Reading an antibody interface with a DUF6265 protein

Our starting design is an antibody Fv set against a DUF6265 domain-containing protein from Bacteroidota.

Target: MEVSKTTENFDWLLGNWKRNNEEAGKETFEVWEKTSNSEYIGLGFTMQNGDTIKQEKIKLIKLNGKWDMEVKVPEEAESIIFKMSEFDKNEFTCVNEVLDFPNKIKYWRNGDKINALVSGGDMEIPFEFEKIIEK

Starting design: VH: EVKLVESGGGLVQPGGSLRLSCATSGFNVDDFWMAWVRQPPGKALEWLAFILSIEFDDTTDYSASVKGRFTISRDNSQSILYLQMNTLRAEDSATYYCARTEKYQFYLAYWGQGTLVTVSA VL: QVLMTQTPLSLPVSLGDQASISCRSSQSLVNSDGRILLEWYLQKPGQSPKLLIYKMSNRASGVPDRFSGSGSGTDFTLKISRVEAEDLGVYYCFQTSFLPYTFGGGTKLEIK

Predicted starting complex, target first:
Amino acid sequence: MEVSKTTENFDWLLGNWKRNNEEAGKETFEVWEKTSNSEYIGLGFTMQNGDTIKQEKIKLIKLNGKWDMEVKVPEEAESIIFKMSEFDKNEFTCVNEVLDFPNKIKYWRNGDKINALVSGGDMEIPFEFEKIIEK
Amino acid sequence: EVKLVESGGGLVQPGGSLRLSCATSGFNVDDFWMAWVRQPPGKALEWLAFILSIEFDDTTDYSASVKGRFTISRDNSQSILYLQMNTLRAEDSATYYCARTEKYQFYLAYWGQGTLVTVSA
Amino acid sequence: QVLMTQTPLSLPVSLGDQASISCRSSQSLVNSDGRILLEWYLQKPGQSPKLLIYKMSNRASGVPDRFSGSGSGTDFTLKISRVEAEDLGVYYCFQTSFLPYTFGGGTKLEIK
């Protein structure tokens, strides 16, 4: 008798991604790598006129059987923690109970793309990412 | 120390234009959400517009009273928030305040001292 | 759009009195996340507004504990337990639960 299992990996995030839904003149990238079975590291950054104008480090980390998303921006002393409330093999959702916006971050796979939605209250900021193909 | 200083107010005829400036110091304007709020003489406060940080695509929104006529923007290199006001009307006469939130919160924690706009023939 | 109605329009007091200011919204301020984003600001004569209370009941930094906020759904109250001269001015409620954000009409706290 076969028992259904919940997926616990987010390997579909891995790679170099370029955002395709942003204003002209800006280029936003996310680079994801897996450092262990319990840790993924993402680097998000935005370029404009050859300069990096924004960056953040994102960490998915499993501690005591539960996944957290840590978001660190360089100008802030402390990371912001979003607890993973839901996931399956195609998506995950992380929530923060203190912030007014964002207080929910969702990532999901969409064919060969990944999507994210950053939300709270009346506000939503969608991110659509396409994989960067070298050559 | 967070500091906000509005300027650019003055007397203008109906149908005219003005651009208000909010000089900022003590923080980077690209990292914070900011708003414009006005107050006609002797009347209540009215929220007009916000602009979100660069992290959130510089997203803007406006009250119905000014949408299509006013544009909120900023220049991060100069640490200035702007309000471009076009097609001005007598009811736009007010003191205009800029304001900044705390990070990831909606409440207006910091306010400038205001600049007066008078629209009259 | 959410209409915010404040009462009374003017509240004459003696120093040392308790004061209570009411704010009512035209719809529930409970947003899609289950939060109520209702604020109170004080504008003293000749000054810009200053944040007193956020998220209905949290005092901003440096605000004395004689100020307290409460409410539910559509009805909100700011209380001042013992009015001092520095408390005089116009009080505004402000909602940020739903765009466009809206202020109440104001309540002037003044000496009898």
């Amino acid at each position: 008798m076969e028992v259904s299992k919940t997926t616990e990996n987010f390997d579909w995030l891995l790679g170099n991604w370029k955002r395709n839904n942003e204003e002209a003149g800006k280029e936003t990238f996310e680079v994801w790598e897996k450092t262990s079975n319990s840790e993924y590291i993402g680097l998000g950054f935005t370029m404009q006129n050859g300069d990096t104008i924004k960056q953040e480090k994102i960490k998915l980390i499993k501690l005591n059987g539960k996944w957290d998303m840590e978001v660190k921006v360089p100008e802030e002393a402390e990371s912001i923690i979003f607890k993973m409330s839901e996931f399956d093999k195609n998506e995950f959702t992380c929530v923060n109970e203190v912030l007014d916006f964002p207080n929910k971050i969702k990532y999901w796979r969409n064919g060969d793309k990944i999507n994210a939605l950053v939300s709270g209250g009346d506000m939503e900021i969608p991110f659509e990412f396409e994989k960067i193909i070298e050559k | 120390e967070v500091k906000l200083v509005e300027s650019g107010g003055g007397l203008v005829q109906p149908g005219g234009s003005l651009r208000l400036s909010c000089a900022t110091s003590g923080f980077n304007v690209d990292d914070f959400w900011m708003a414009w709020v006005r107050q006609p003489p002797g009347k209540a406060l009215e929220w007009l517009a916000f602009i979100l940080s660069i992290e959130f695509d510089d997203t803007t929104d406006y009250s119905a009273s000014v949408k299509g006529r006013f544009t909120i923007s900023r220049d991060n290199s100069q640490s200035i928030l702007y309000l471009q006001m076009n097609t001005l009307r007598a009811e736009d006469s007010a003191t205009y305040y800029c304001a900044r939130t705390e990070k990831y919160q909606f409440y207006l924690a910091y306010w400038g001292q205001g600049t007066l706009v008078t629209v009259s023939a | 759009q959410v209409l915010m109605t404040q009462t009374p329009l003017s509240l004459p007091v003696s120093l040392g009195d308790q004061a209570s200011i009411s704010c009512r919204s035209s719809q529930s301020l409970v947003n899609s996340d289950g939060r109520i984003l209702l604020e109170w600001y004080l504008q003293k004569p000749g000054q810009s507004p200053k944040l007193l209370i956020y998220k209905m009941s949290n005092r901003a930094s440096g605000v004395p504990d004689r100020f307290s906020g409460s409410g539910s759904g559509t009805d909100f109250t700011l209380k001042i337990s013992r009015v001092e001269a520095e408390d005089l001015g116009v009080y505004y409620c402000f909602q940020t639960s739903f765009l466009p954000y809206t202020f109440g009409g104001g309540t002037k706290l003044e000496i009898k």

Numbering runs sequentially along each chain, and antibody residues are marked heavy or light. Heavy CDR-H3 and light CDR-L1 meet the target's loop from E97 to P102, while heavy CDR-H2 lies against target M123, I125 and nearby charged residues. All structures and binding outcomes here are computed, and none has been tested experimentally. Each mutant is compared with the working design, the best so far, and replaces it only if predicted to be better.

1. Heavy I54, in CDR-H2, rests against target I53 and K54. Is there any binding benefit from I54→L?

Prediction: No benefit, no harm. Leucine keeps both contacts and also reaches target K26. The site seems indifferent to how this hydrophobic side chain branches.

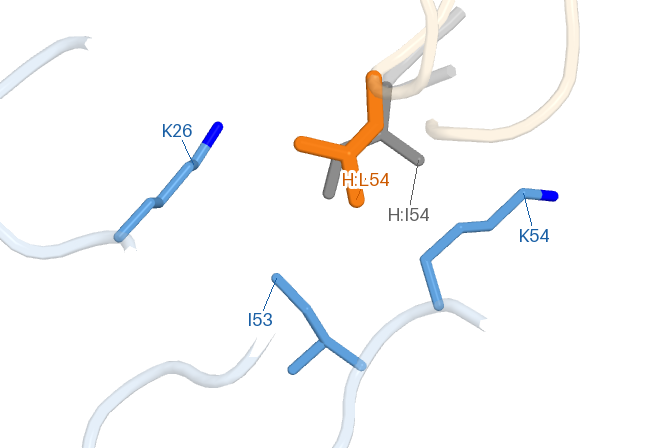
Heavy I54→L beside target K26, I53 and K54, with the old side chain gray, the new one orange and target residues blue. Here and below, any dashes link polar atoms that lie close in one sampled model; some don't hold up in repeat predictions, and the text doesn't count them.

2. Heavy D30 has no steady target contact, heavy L52 touches target M123, and heavy D58 forms a salt bridge with target K26. Are D30→P, L52→F and D58→R together likely to harm binding?

Prediction: Yes, likely very harmful. Phenylalanine still meets M123, but proline and arginine find no steady partner, and heavy F50 and I54 lose their packing. Reversing the charge beside K26 is a plausible cause, though not isolated here.

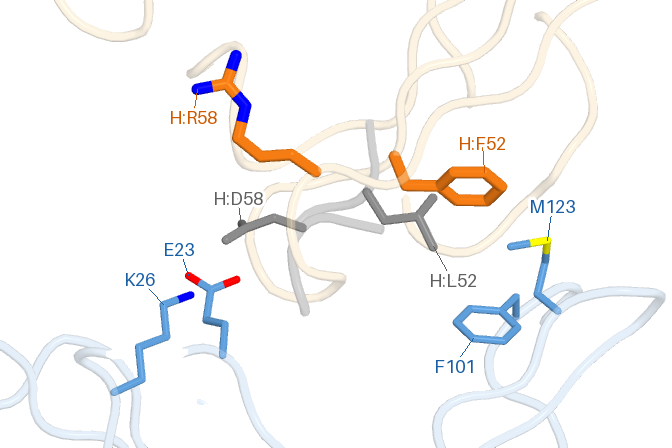
Heavy L52→F and D58→R with target E23, K26, F101 and M123.

3. Light R35, in CDR-L1, hydrogen-bonds to the target backbone at N96, E97 and L99, pairs with target D100 and touches target N103. Is R35→S bad news for binding?

Prediction: Yes, binding suffers. Serine makes no steady contact and is probably too short to reach the loop. New contacts elsewhere do not compensate.

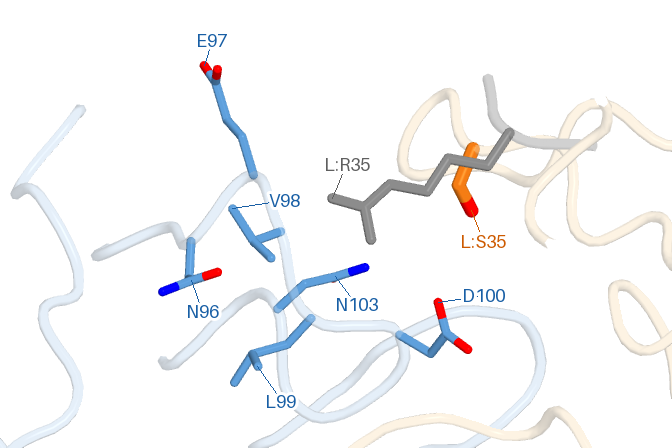
Light R35→S with target N96 through D100 and N103.

4. Heavy L52 lies against target M123. Is the L52→R mutant an improvement or a regression in binding?

Prediction: A regression. Arginine still touches M123, but heavy F50 loses that contact, and heavy I54 and E55 stop packing against target K54. A long, charged side chain probably fits poorly in this nonpolar spot.

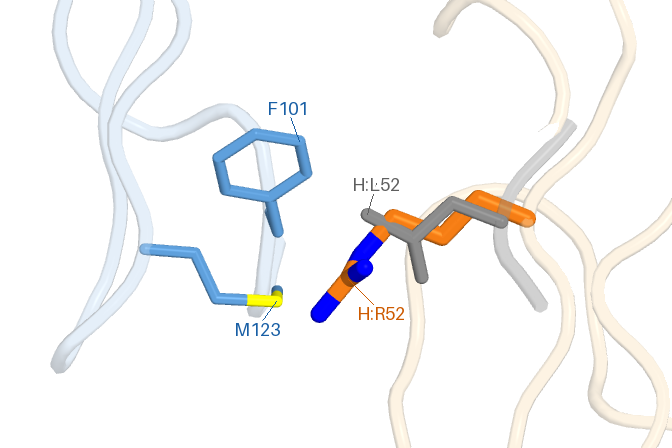
Heavy L52→R with target F101 and M123.

5. Heavy Y104, in CDR-H3, nestles against target I80, L99 and P102 and makes backbone hydrogen bonds with target D100 and F101. Heavy L52 touches target M123, and light L37 touches target D100. Is there any binding penalty from heavy L52→F and Y104→R with light L37→I?

Prediction: Yes, a penalty. Arginine keeps the packing and gains a salt bridge with target E76, but loses the backbone bond to F101. Phenylalanine adds contact with F101, while isoleucine only grazes D100. Blame cannot be assigned, but a new salt bridge evidently guarantees nothing.

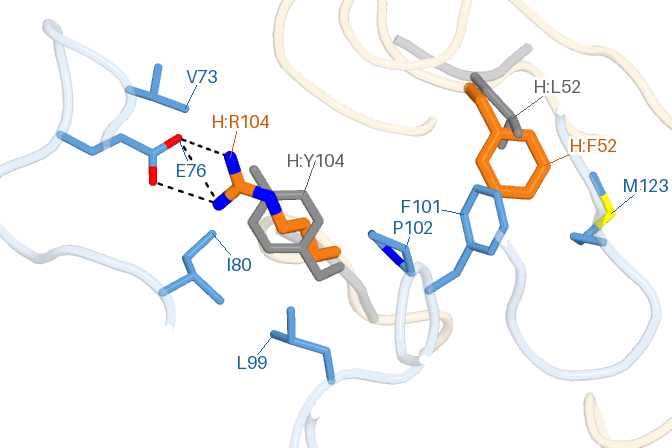
Heavy Y104→R and L52→F with target E76, I80, L99, F101, P102 and M123.

6. Heavy D31 sits near the like-charged target E75, heavy D58 pairs with target K26, and heavy Y104 grips the target's L99–P102 stretch. Is there any benefit from D31→F, D58→G and Y104→I?

Prediction: None, they are a severe liability. Phenylalanine settles against E75, but glycine gives up the salt bridge, and isoleucine retains only L99, without the backbone bonds. These losses probably outweigh any relief of repulsion.

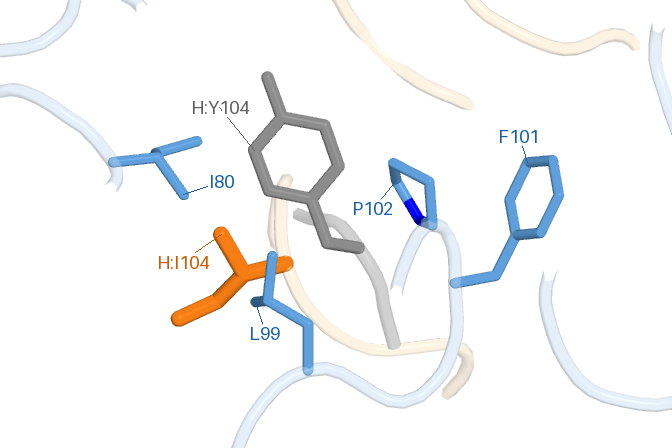
Heavy Y104→I with target I80, L99, F101 and P102.

7. Heavy Y104, light R35 and light L37 all contact target D100 or its loop neighbors. Are heavy Y104→T, light R35→S and light L37→P likely to be harmful?

Prediction: Yes, likely very harmful. The model cannot place this mutant reliably, so no new contacts can be read. Disturbing several holds on the same loop may be too much.

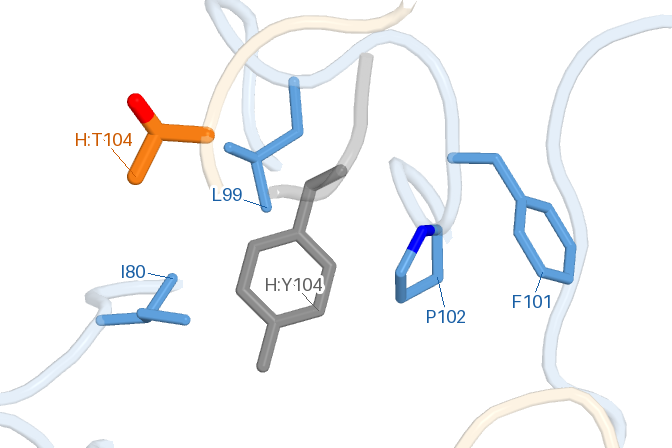
Heavy Y104→T, overlaid on the working design's pose, with target I80, L99, F101 and P102.

8. Heavy T59, in CDR-H2, leans on target I125. Is T59→M bad news for binding?

Prediction: No, it is neutral news. Methionine leaves I125 and just brushes target M123, suggesting that this position contributes little.

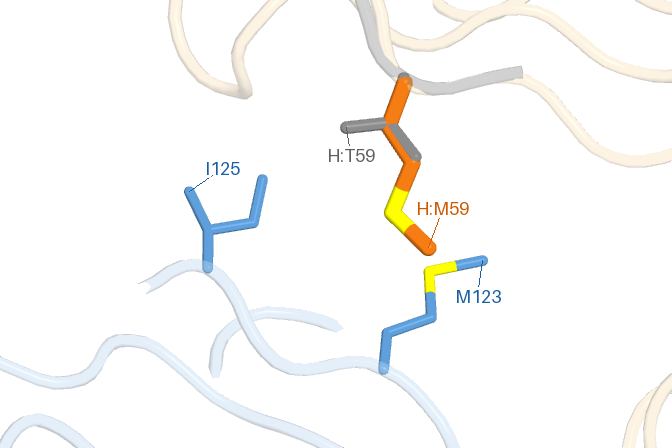
Heavy T59→M with target M123 and I125.

9. Consider heavy L52 again, against target M123. Is L52→Q an improvement or a regression?

Prediction: A large regression, with no dependable binding pose. Glutamine is close to leucine in size but polar. Together with the arginine result, this suggests that the position needs a nonpolar side chain.

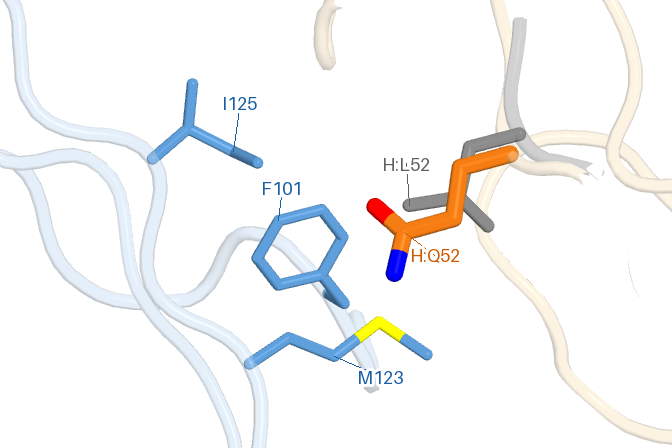
Heavy L52→Q, overlaid on the working design's pose, with target F101, M123 and I125.

10. Heavy Y104 sits among target I80, L99 and P102. Is there any binding penalty from Y104→E alone?

Prediction: Yes, a steep one, and the mutant cannot be positioned with confidence. Glutamate removes the ring and would bring negative charge to a hydrophobic patch near target E76 and D100, a likely mismatch.

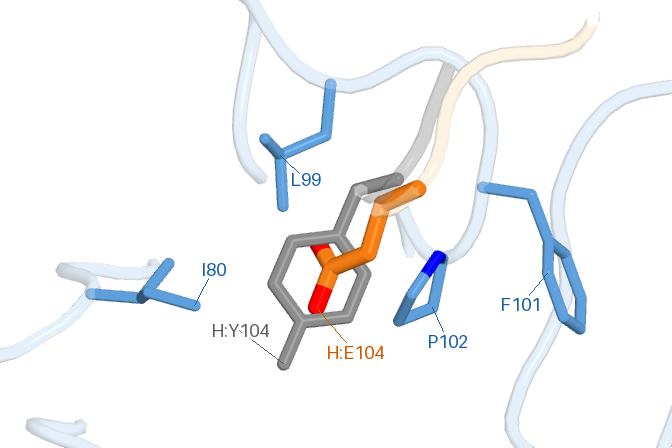
Heavy Y104→E, overlaid on the working design's pose, with target I80, L99, F101 and P102.

11. Heavy E55 touches target K54 near the like-charged target E56. Heavy F56 lies against target F101, P102, V118 and I125, and heavy F106 against target D100, F101 and M123. Is there any benefit from E55→S, F56→Y and F106→L?

Prediction: Yes, a benefit, and this becomes the working design. Serine keeps K54 without the repulsion, and tyrosine preserves the ring's contacts. Leucine packs against D100 with a backbone hydrogen bond, while heavy W33 now reaches M123 and heavy L52 reaches F101. Charge relief and repacking may both help, but we cannot separate them.

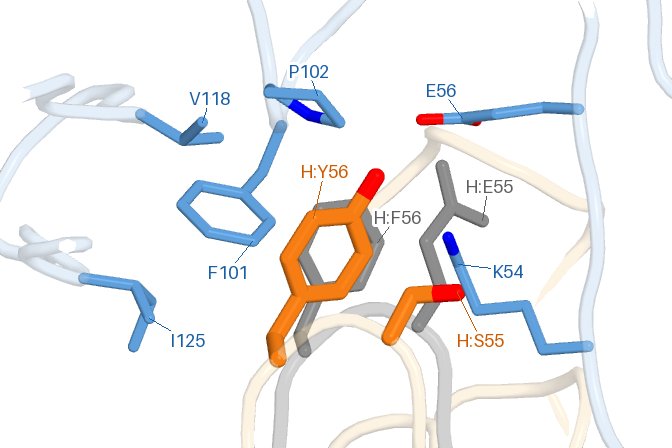
Heavy F56→Y and E55→S with target K54, E56, F101, P102, V118 and I125.

12. Heavy W33, in CDR-H1, now rests on target M123. Is W33→H likely to be harmful?

Prediction: No, likely beneficial, and it is carried forward. Histidine hydrogen-bonds to the backbone of target F101, and heavy Q105 gains contacts with target L99 and D100. The smaller side chain may let the target loop seat better.

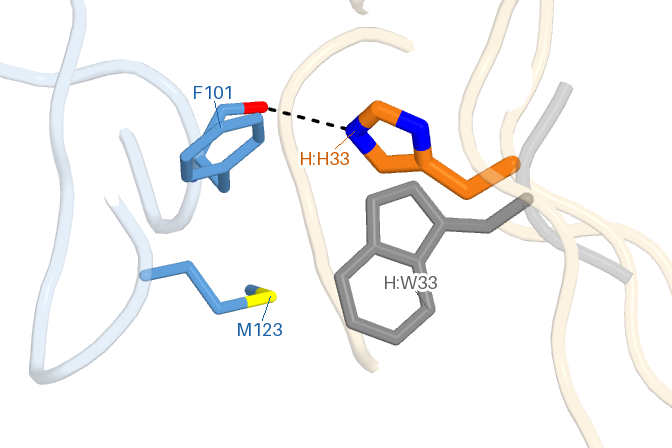
Heavy W33→H with target F101 and M123.

13. Heavy F32 has no steady target contact, and heavy H33 bonds to target F101. Light R35 bonds to the target backbone at N96, E97 and L99 and touches target N103. Are heavy F32→Y and H33→Y with light R35→Q bad news?

Prediction: No, good news: binding rises, and all three enter the working design. Heavy Y32 remains out of contact, while heavy Y33 keeps the bond and adds packing against F101. Glutamine retains only the L99 bond, apparently reaching where serine could not. No mutation can claim the gain alone.

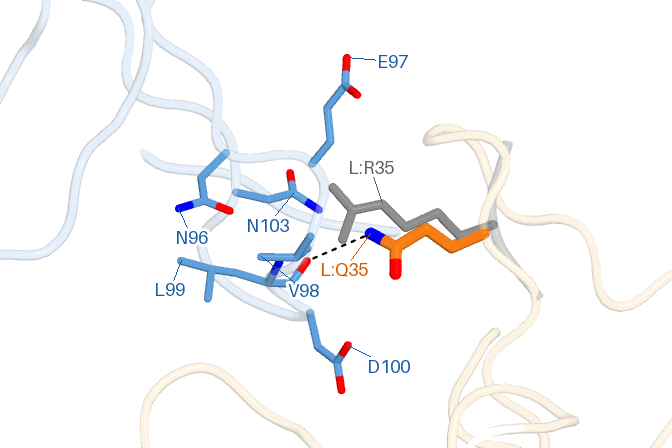
Light R35→Q with target N96 through D100 and N103.

14. Heavy Y33 holds target F101, heavy S55 touches target K54, and light F98 grazes target D122. Is the mutant with heavy Y33→V and S55→Y and light F98→K an improvement or a regression?

Prediction: Neither, it performs on par and is set aside. Valine loses F101, and lysine still only grazes D122. The new tyrosine touches target K54, E56 and V73 and bonds to the backbone of target Q55. Light S32 and D33 lose their bonds to target G121, so gains and losses may cancel.

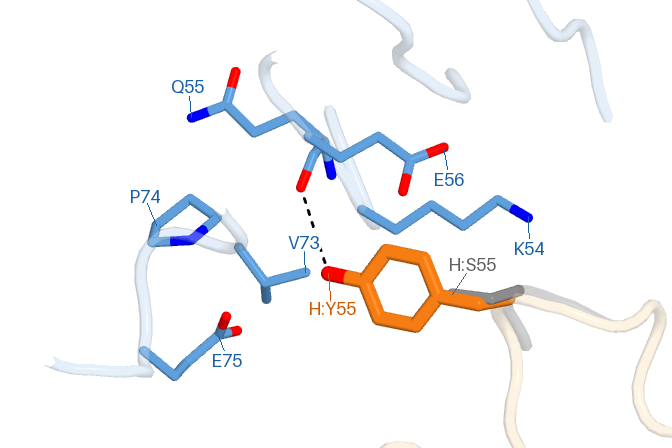
Heavy S55→Y with target K54, Q55, E56 and V73.

15. Heavy S55 touches target K54, heavy Y56 covers target F101, P102, V118 and I125, and heavy Y104 meets target I80, L99 and P102. Is there any penalty from S55→I, Y56→E and Y104→A?

Prediction: Yes, a large one. Isoleucine adds target E56, but glutamate keeps only F101 and I125. Alanine preserves the backbone bonds yet packs only against L99. Losing both rings probably leaves too much hydrophobic surface uncovered.

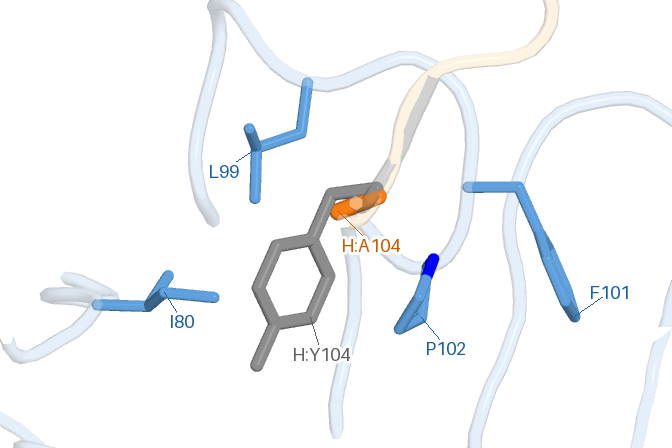
Heavy Y104→A with target I80, L99, F101 and P102.

16. Heavy Y33 both touches and hydrogen-bonds to target F101. Is there any benefit from Y33→V alone?

Prediction: No benefit, no harm. Valine makes no steady contact, but heavy L106 picks up F101 and heavy L52 regains target M123. The hydrogen bond looks dispensable, so histidine's earlier advantage may have come from shedding tryptophan's bulk.

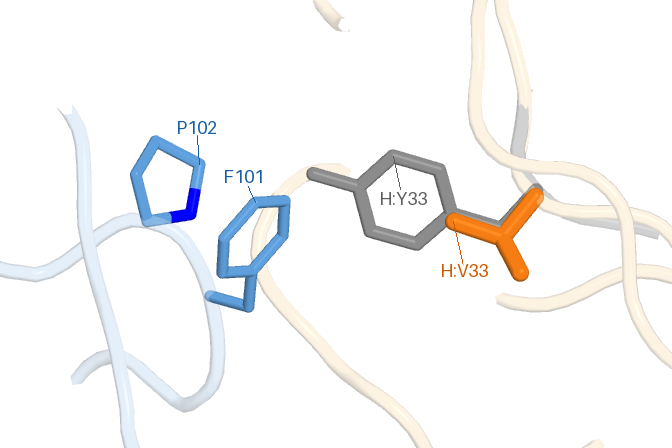
Heavy Y33→V with target F101 and P102.

17. Heavy I54 touches target I53 and K54, light S32 bonds to the backbone of target G121, and light Y101 brushes target M123. Are heavy I54→V, light S32→Y and light Y101→H likely to be harmful?

Prediction: No, likely neutral. Valine keeps only I53, tyrosine trades the bond for packing against target G121 and D122, and histidine makes no steady contact. These positions appear forgiving.

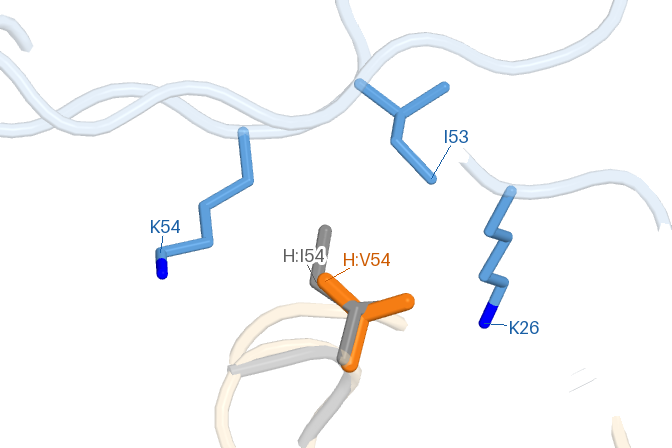
Heavy I54→V with target K26, I53 and K54.

The best design overall is mutant 13, confidently modelled and predicted to bind far better than the start. It carries heavy F32→Y, W33→Y, E55→S, F56→Y and F106→L, plus light R35→Q.

Final design: VH: EVKLVESGGGLVQPGGSLRLSCATSGFNVDDYYMAWVRQPPGKALEWLAFILSISYDDTTDYSASVKGRFTISRDNSQSILYLQMNTLRAEDSATYYCARTEKYQLYLAYWGQGTLVTVSA VL: QVLMTQTPLSLPVSLGDQASISCRSSQSLVNSDGQILLEWYLQKPGQSPKLLIYKMSNRASGVPDRFSGSGSGTDFTLKISRVEAEDLGVYYCFQTSFLPYTFGGGTKLEIK

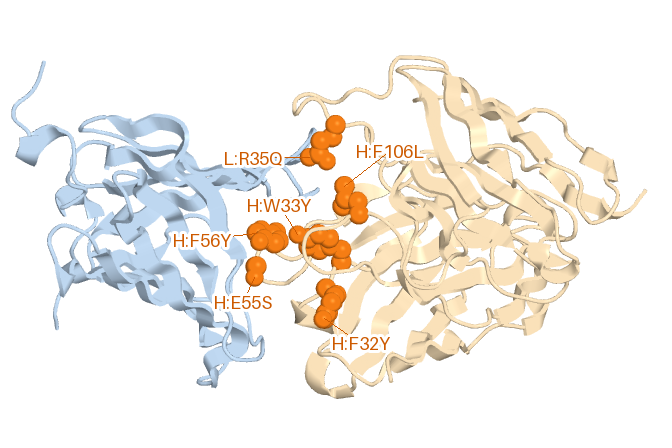
The whole final complex, with the target pale blue, the antibody pale orange and side chains that differ from the start as orange spheres.

What does this target want? The predictions favor a firm hold on its E97–P102 loop and the adjoining hydrophobic surface. That means tyrosine at heavy 104 against target I80, L99 and P102, an aromatic ring at heavy 56 over target F101, P102, V118 and I125, and leucine at heavy 52 near target F101 and M123. Light 35 appears to need a polar side chain long enough to reach the loop's backbone, and heavy 33 something smaller than tryptophan.

Evidence from combined mutations also favors aspartate at heavy 58 opposite target K26, an uncharged residue at heavy 55, and leucine at heavy 106 beside target D100. Heavy 54 and 59 tolerate the substitutions tried. The predictions argue against polar or charged side chains at heavy 52, serine at light 35, and removing the ring at heavy 104.